The target is a tyrosine specific protein phosphatases domain-containing protein from Alphaproteobacteria.

Target sequence: MGFPDESDASSVRAICARPGGGRVITMGFPGLDTDPRGRAWLNPERLEATLDVAVTAGLRLLLILAQADELPEGAVAYVREASRARRVRALALPIQDYSVPGASFLRAWRRLAPLRQRIFADGQAVGVCCHHGAGRSGVVAAMHLIEAGVEPAAAVSALRAQFAETVENKLQYQWLERYPELLASA

Starting minibinder sequence: MSKLSRAERRKRAEEKVLAQLMWRIRFQHKLVFGEPASEEDVDRAQAILRAAIAEYFDRKEAENA

In silico complex, binder last:
């Protein structure tokens, strides 16, 4: 497998077809760069490149899972403006880093189900981003696949086939294993 | 399309892991202490993490020799 870092301006991590139509896209926060001292900043050119790759795959809704205080000042506003320019709706639905969806996230998730379903029915895509595009993004992307009937292990495996770091810890994986039970009891 | 040596792949992996961990340390420092880590704090944390990451890969390379 070739080495991607130098040749890839985009932080799109996975583009997975969803059973029944549409696609789910995971990405690192568009344009977010970090260095070995742990500083982070927003690179506008890489932000645009990431969104353009995602739009080519059909992106219509971007869920921003990173908390605002994880991101450089103005980053959320910039991503919203760049998304709007591409006719992509960007919505903040924060999840604590290294963690799983909580009750308030799940309430908003349910309220967004009609919008997500219309997007999928049109053969388009829902994207999710957190800081790196692996943990929280992996969980929420897998939720989409599981809701479409994919077994949890298979959903995670499909995402990891494109980005091996997808779903960062056992808590997240175990939460996904129980997600079908949550759906059945709703 | 150039191929990277094992040493070059290791160096790139170490820098990537370091950047991710340092970001998380800075973020948590802010949550715990209410203010950004000083440059001294960052220097110390980075040195500790570099040493730990290198020790892991050194051991694995010695095991594979």
């Amino acid at each position: 497998m070739g080495f991607p870092d130098e040749s890839d301006a985009s932080s799109v991590r996975a583009i997975c077809a969803r059973p029944g139509g549409g696609r789910v896209i995971t990405m690192g926060f568009p344009g977010l760069d970090t260095d070995p001292r742990g500083r982070a900043w927003l690179n506008p050119e890489r932000l645009e490149a990431t969104l353009d790759v995602a739009v080519t795959a059909g992106l219509r809704l971007l869920l921003i899972l990173a908390q605002a205080d994880e991101l450089p000042e103005g980053a959320v506003a910039y991503v919203r403006e760049a998304s709007r320019a591409r006719r992509v709706r960007a919505l903040a639905l924060p999840i604590q880093d290294y963690s799983v969806p909580g009750a308030s996230f799940l309430r908003a998730w349910r309220r967004l189900a009609p919008l997500r379903q219309r997007i999928f029915a049109d053969g388009q895509a829902v994207g999710v981003c957190c800081h790196h595009g692996a943990g929280r993004s992996g969980v929420v992307a897998a939720m989409h696949l599981i809701e479409a009937g994919v077994e949890p292990a298979a959903a995670v495996s499909a995402l990891r086939a494109q980005f091996a770091e997808t779903v960062e810890n056992k808590l997240q994986y175990q939460w996904l294993e129980r997600y079908p039970e949550l759906l059945a009891s709703a | 399309m150039s191929k990277l040596s094992r040493a070059e792949r290791r160096k790139r992996a170490e820098e990537k892991v370091l950047a991710q961990l340092m970001w998380r340390i800075r973020f948590q420092h802010k949550l715990v202490f209410g203010e950004p880590a000083s440059e001294e704090d960052v220097d110390r944390a980075q040195a500790i993490l570099r040493a730990a990451i290198a020790e892991y890969f050194d051991r694995k390379e010695a095991e594979n020799a």

All structures and binding changes here are computed predictions, not measurements.

## Design 1: E39W

Q: Glu39, in the binder's second helix, forms a salt bridge with target Arg37. What does E39W do to binding?

A: It greatly impairs predicted binding, and the variant cannot be placed reliably on the target. A bulky, neutral ring is probably a poor substitute for the negative charge facing Arg37. The starting design remains the incumbent.

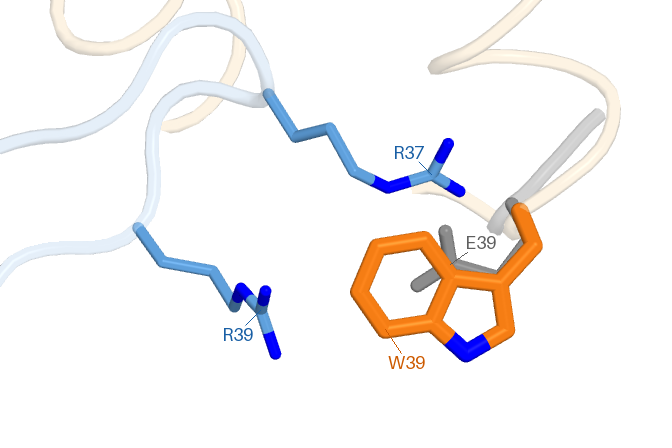
E39W is shown with the old side chain in gray, the new one in orange, and target Arg37 and Arg39 in blue. Here and below, any dashes link polar atoms that lie close in one sampled model; only those that persist from model to model count as bonds in the text.

## Design 2: F27Y

Q: Phe27, in the binder's first helix, rests against target Asp69 and Glu70. Is F27Y an improvement or a regression?

A: A predicted improvement, and it becomes the incumbent. Tyr27 keeps that packing and adds hydrogen bonds to target Gln67 and Asp69. Its hydroxyl likely suits this polar patch better than a bare ring does.

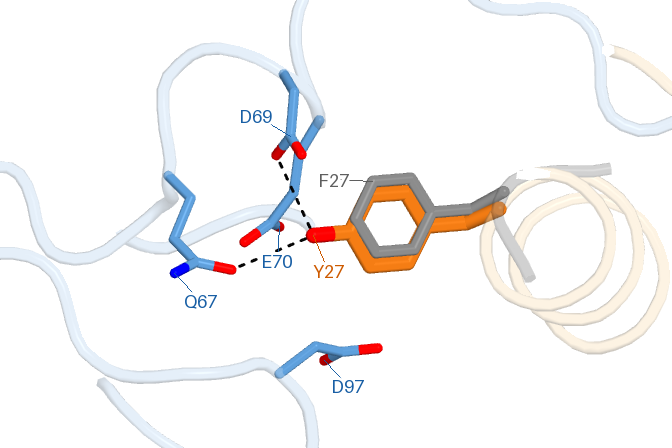
F27Y is shown with target Gln67, Asp69, Glu70 and Asp97.

## Design 3: V42I

Q: Binder Val42, in the second helix, lies against target Arg37. True or false: V42I costs some binding.

A: False; predicted binding rises, and the edit is carried forward. Ile42 is larger by one carbon yet only grazes Arg37, so the contacts do not explain the gain.

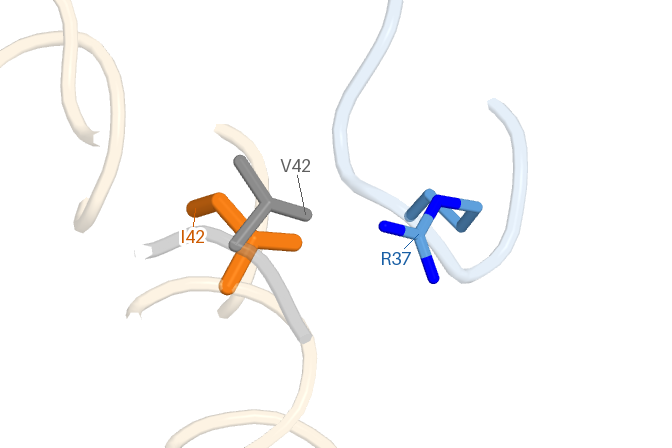
V42I is shown with target Arg37.

## Design 4: A19G

Q: Binder Ala19, in the first helix, sits against target Thr34 and Asp35. Would A19G bind better or worse than the incumbent?

A: Far worse, by prediction, so Ala19 stays. Gly19 only brushes target Thr34, Asp35, Pro36 and Gly38. Binder Gln20 loses its hydrogen bond to target His132, while binder Met22 and Trp23 lose contact with target Pro36 and Asp97, respectively. Removing the methyl group may loosen both the fit and the helix.

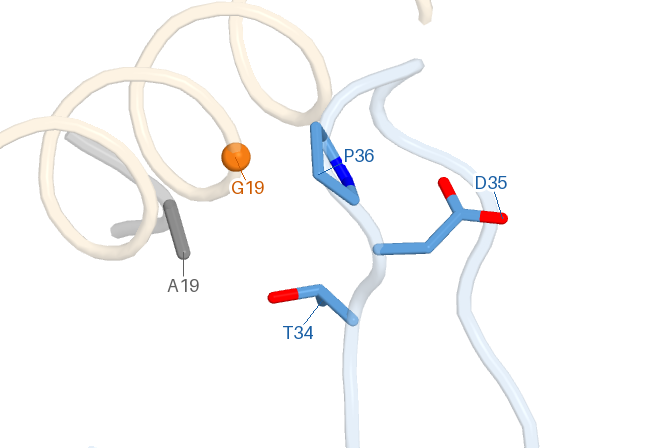
A19G is shown with target Thr34, Asp35 and Pro36.

## Design 5: R12M

Q: Binder Arg12, in the first helix, has no lasting target contact in the incumbent. Does R12M strengthen binding?

A: No, modelled binding weakens, and the edit is dropped. Met12 has no lasting contact either, but packing is lost between binder Trp23 and target Asp97, and between binder Arg24 and target Tyr98. The effect seems indirect, and its cause is unclear.

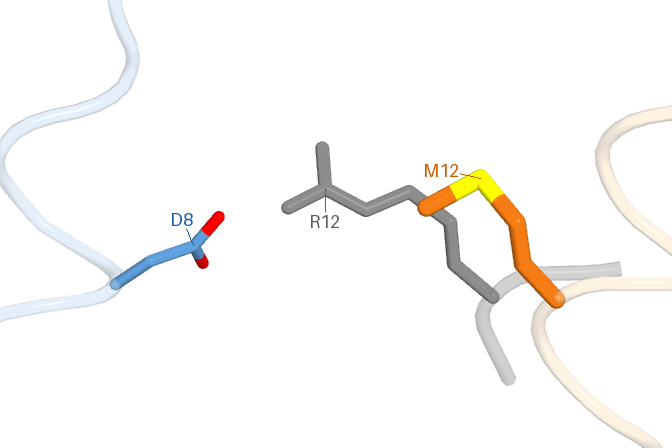
R12M is shown with target Asp8.

## Design 6: Q46K

Q: Binder Gln46, in the second helix, hydrogen-bonds to the backbone of target Pro36. How does Q46K affect binding?

A: It sharply impairs predicted binding, so Gln46 stays. No dependable bound arrangement emerges. Lysine may fail to reproduce the amide's hydrogen bond, and it would bring positive charge near target Arg37.

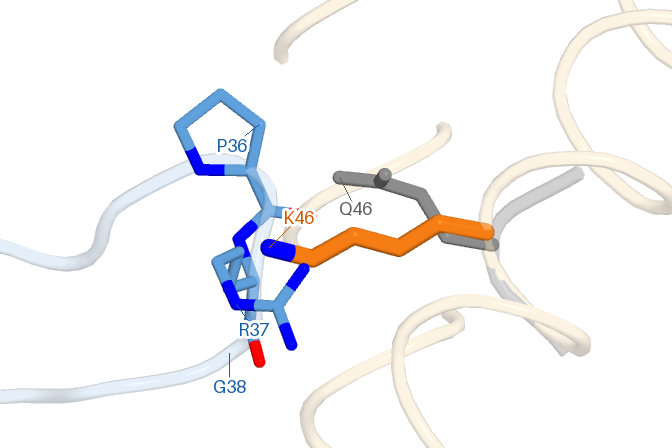
Q46K, laid onto the earlier design's pose, is shown with target Pro36, Arg37 and Gly38.

## Design 7: R26Y

Q: Binder Arg26, in the first helix, hydrogen-bonds to the backbone of target Arg37 and touches Gly38, close to the like charges of target Arg37 and Arg39. Is R26Y an improvement or a regression?

A: A large predicted regression, and the incumbent stands. The variant's placement is uncertain. Reaching the backbone with a long, flexible hydrogen-bond donor apparently matters more than relieving charge repulsion.

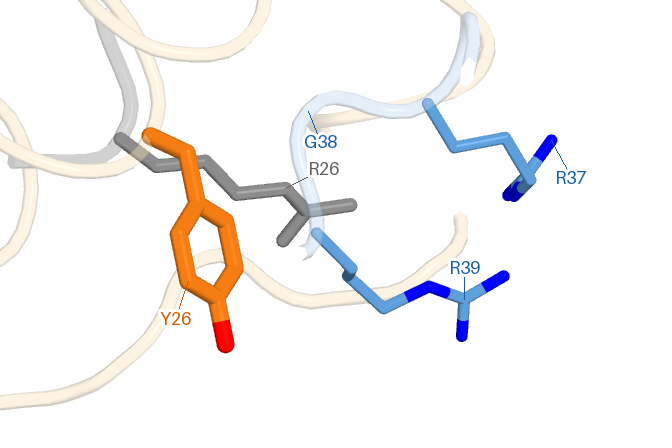
R26Y is shown with target Arg37, Gly38 and Arg39.

## Design 8: W23K

Q: Binder Trp23, in the first helix, contacts target Gly38, Glu70, Asp97 and His131, and hydrogen-bonds to His131. True or false: W23K costs some binding.

A: True; much of the predicted binding is lost, and Trp23 stays. The variant finds no convincing position on the target. Even with acidic residues nearby, a slender lysine probably cannot replace the broad indole ring.

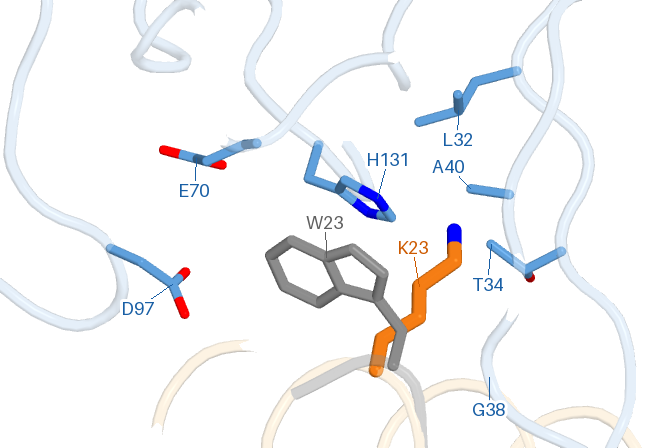
W23K, laid onto the earlier design's pose, is shown with target residues including Gly38, Glu70, Asp97 and His131.

## Design 9: Q20R and I25V

Q: In the binder's first helix, Gln20 touches and hydrogen-bonds to target His132, while Ile25 has no consistent target contact. Would Q20R with I25V bind better or worse than the incumbent?

A: Better, as modelled, and both edits are carried forward. Arg20 keeps the His132 interactions and adds salt bridges to target Glu165 and Glu168, while Val25 stays out of contact. Binder Lys16 also gains a salt bridge to target Glu6. The new charge pairs are a plausible cause, but the two edits are not tested separately.

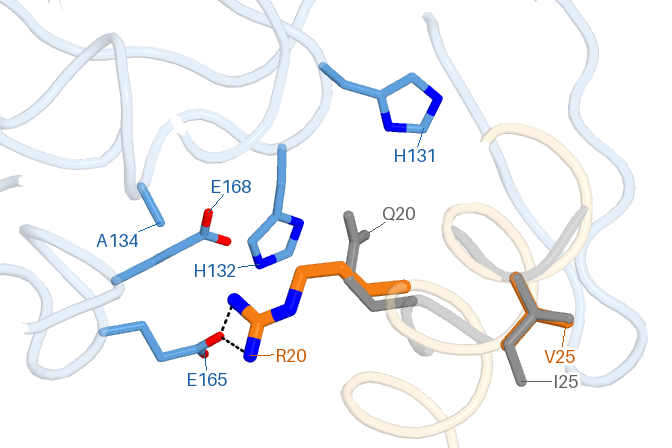
The design with Q20R and I25V is shown with target His131, His132, Ala134, Glu165 and Glu168.

## Design 10: R20H

Q: Binder Arg20 now engages target His132, Glu165 and Glu168. Does R20H strengthen binding?

A: No, predicted binding becomes far weaker, so Arg20 stays. His20 still touches His132 but loses the hydrogen bond and salt bridges, probably because it is shorter and mostly neutral. Binder Ile42 gains contact with target Arg37, but binder Arg10 and Phe57 leave target Phe3, and binder Lys16 loses its bridge to target Glu6.

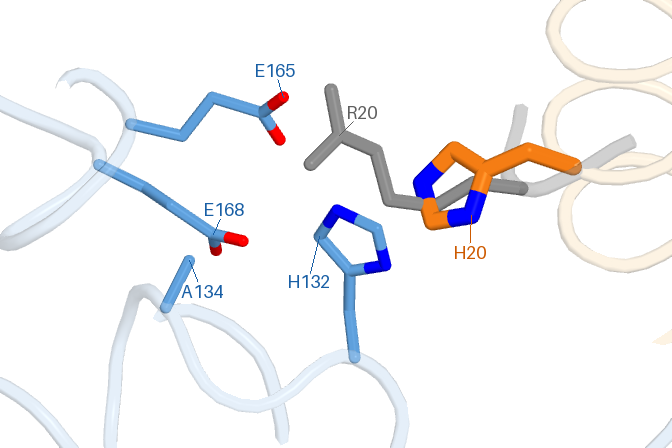
R20H is shown with target His132, Ala134, Glu165 and Glu168.

## Design 11: A19T and E61Q

Q: Binder Ala19 meets target Thr34 and Asp35, and binder Glu61, in the second helix, touches target Phe3. What do A19T and E61Q together do to binding?

A: They impair predicted binding, and neither is kept. Thr19 retains alanine's partners, while Gln61 no longer holds Phe3. That loss could be responsible, as could threonine's branched side chain, which suits helices less well.

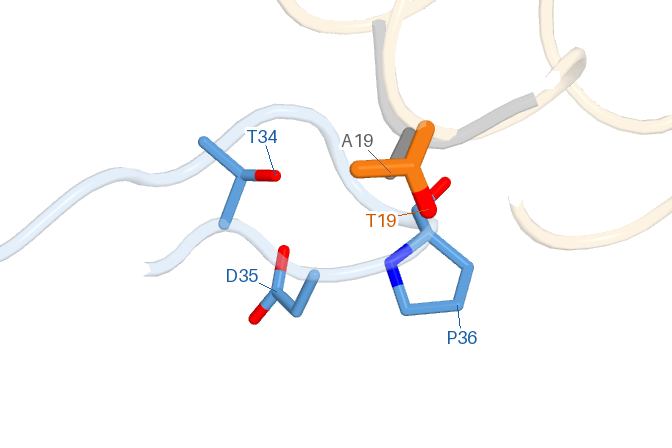
A19T is shown with target Thr34, Asp35 and Pro36.

## Design 12: A37K

Q: Binder Ala37, in the loop between the helices, makes no regular target contact. Is A37K an improvement or a regression?

A: Neither; it is predicted to perform on par, and the incumbent stands. Lys37 also finds no partner, which likely explains why it matters so little.

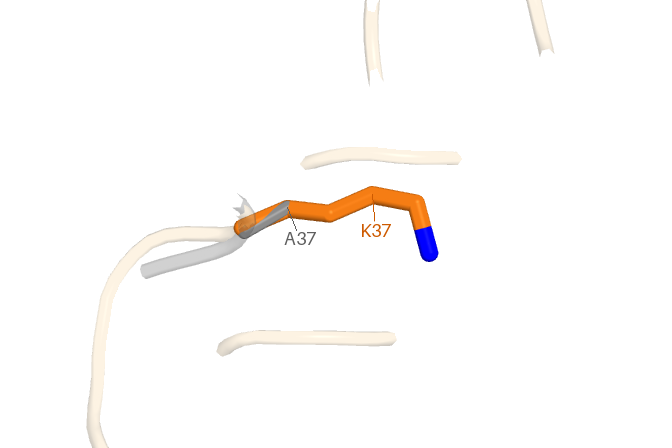
A37K is shown with no target residue close enough to draw.

## Design 13: R26K and Y27R

Q: Binder Arg26 contacts target Gly38 and the Arg37 backbone, while binder Tyr27 engages target Gln67, Asp69 and Glu70. True or false: R26K with Y27R costs some binding.

A: True; the computed loss is large, and both edits are dropped. Lys26 keeps the backbone hydrogen bond and the Gly38 contact. Arg27 hydrogen-bonds to Gln67, forms a salt bridge with Asp69 and lies against Glu70. These reasonable-looking contacts do not explain the loss, and neither edit can be blamed alone.

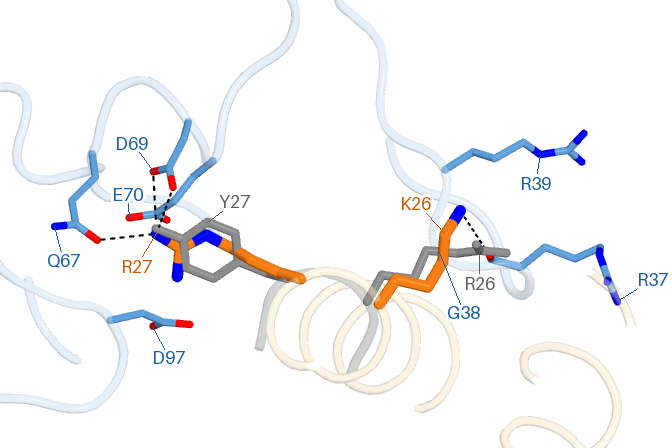
R26K and Y27R are shown with target residues including Arg37, Gly38, Gln67, Asp69 and Glu70.

## Design 14: M22D

Q: Binder Met22, in the first helix, lies across target Pro36 and Arg37. Would M22D bind better or worse than the incumbent?

A: Far worse, by prediction, so Met22 stays. Asp22 touches only Arg37, and binder Leu18, Arg10 and Lys16 lose their respective interactions with target Pro36, Phe3 and Glu6. New contacts from binder Arg26, Lys30 and Glu39 do not compensate. A short, charged side chain probably covers the nonpolar proline ring poorly.

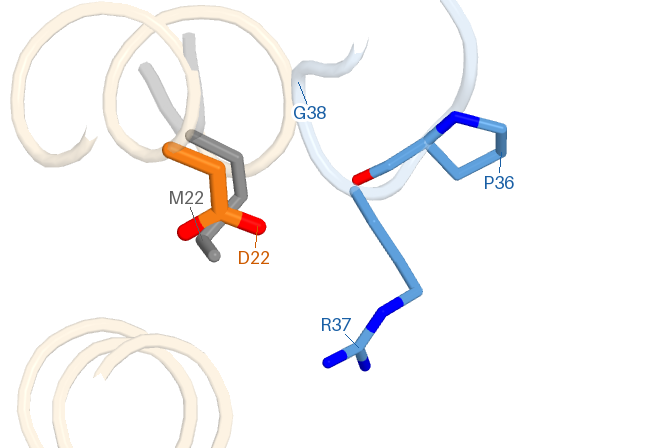
M22D is shown with target Pro36, Arg37 and Gly38.

## Design 15: W23K

Q: With Arg20 and Val25 now in the binder, Trp23 still contacts target Gly38, Glu70, Asp97 and His131. Does W23K strengthen binding in this setting?

A: No, predicted binding is again far weaker, and the edit is dropped. The variant has no reliable placement, which suggests that the added salt bridges cannot make up for losing the ring.

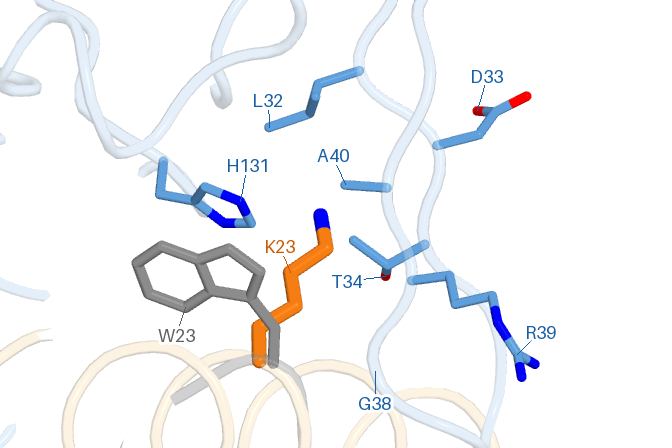
W23K, laid onto the earlier design's pose, is shown with target residues including Thr34, Gly38 and His131.

## What the predictions favor

The best overall is design 9, which carries Q20R, I25V, F27Y and V42I and is predicted to bind far better than the start.

Final sequence: MSKLSRAERRKRAEEKVLARLMWRVRYQHKLVFGEPASEEDIDRAQAILRAAIAEYFDRKEAENA

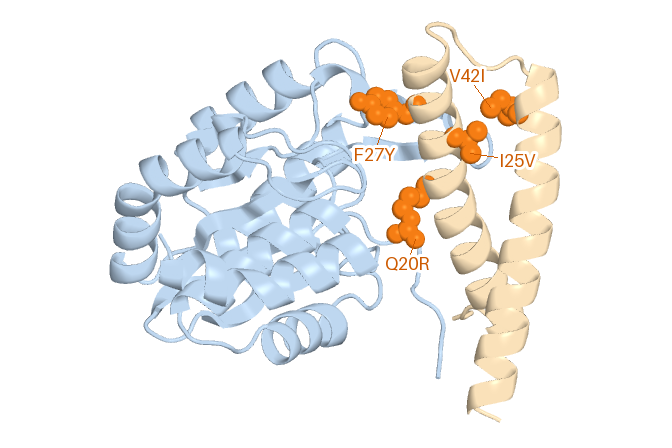
The final complex shows the target in pale blue, the binder in pale orange, and side chains that differ from the start as orange spheres.

The binder's first helix carries most of the modelled interface. The predictions favor a small Ala19 against target Thr34 and Asp35, a nonpolar Met22 over target Pro36, and a broad Trp23 beside target His131. Around these they favor polar groups with reach: Arg20 toward target Glu165 and Glu168, Arg26 toward the target Arg37 backbone, and Tyr27 toward target Gln67 and Asp69.

On the second helix, they favor acidic Glu39 facing target Arg37 and neutral Gln46 at the target Pro36 backbone. Binder Arg24 and Asp43 also form salt bridges, though neither is varied. Binder Arg12 and Ile42 are preferred for reasons the contacts leave open.

The predictions argue against glycine at binder position 19, histidine at 20, aspartate at 22, lysine at 23 or 46, and the aromatic replacements tried at 26 and 39. Avoid trading close packing for a charge merely because the target has an opposite charge nearby.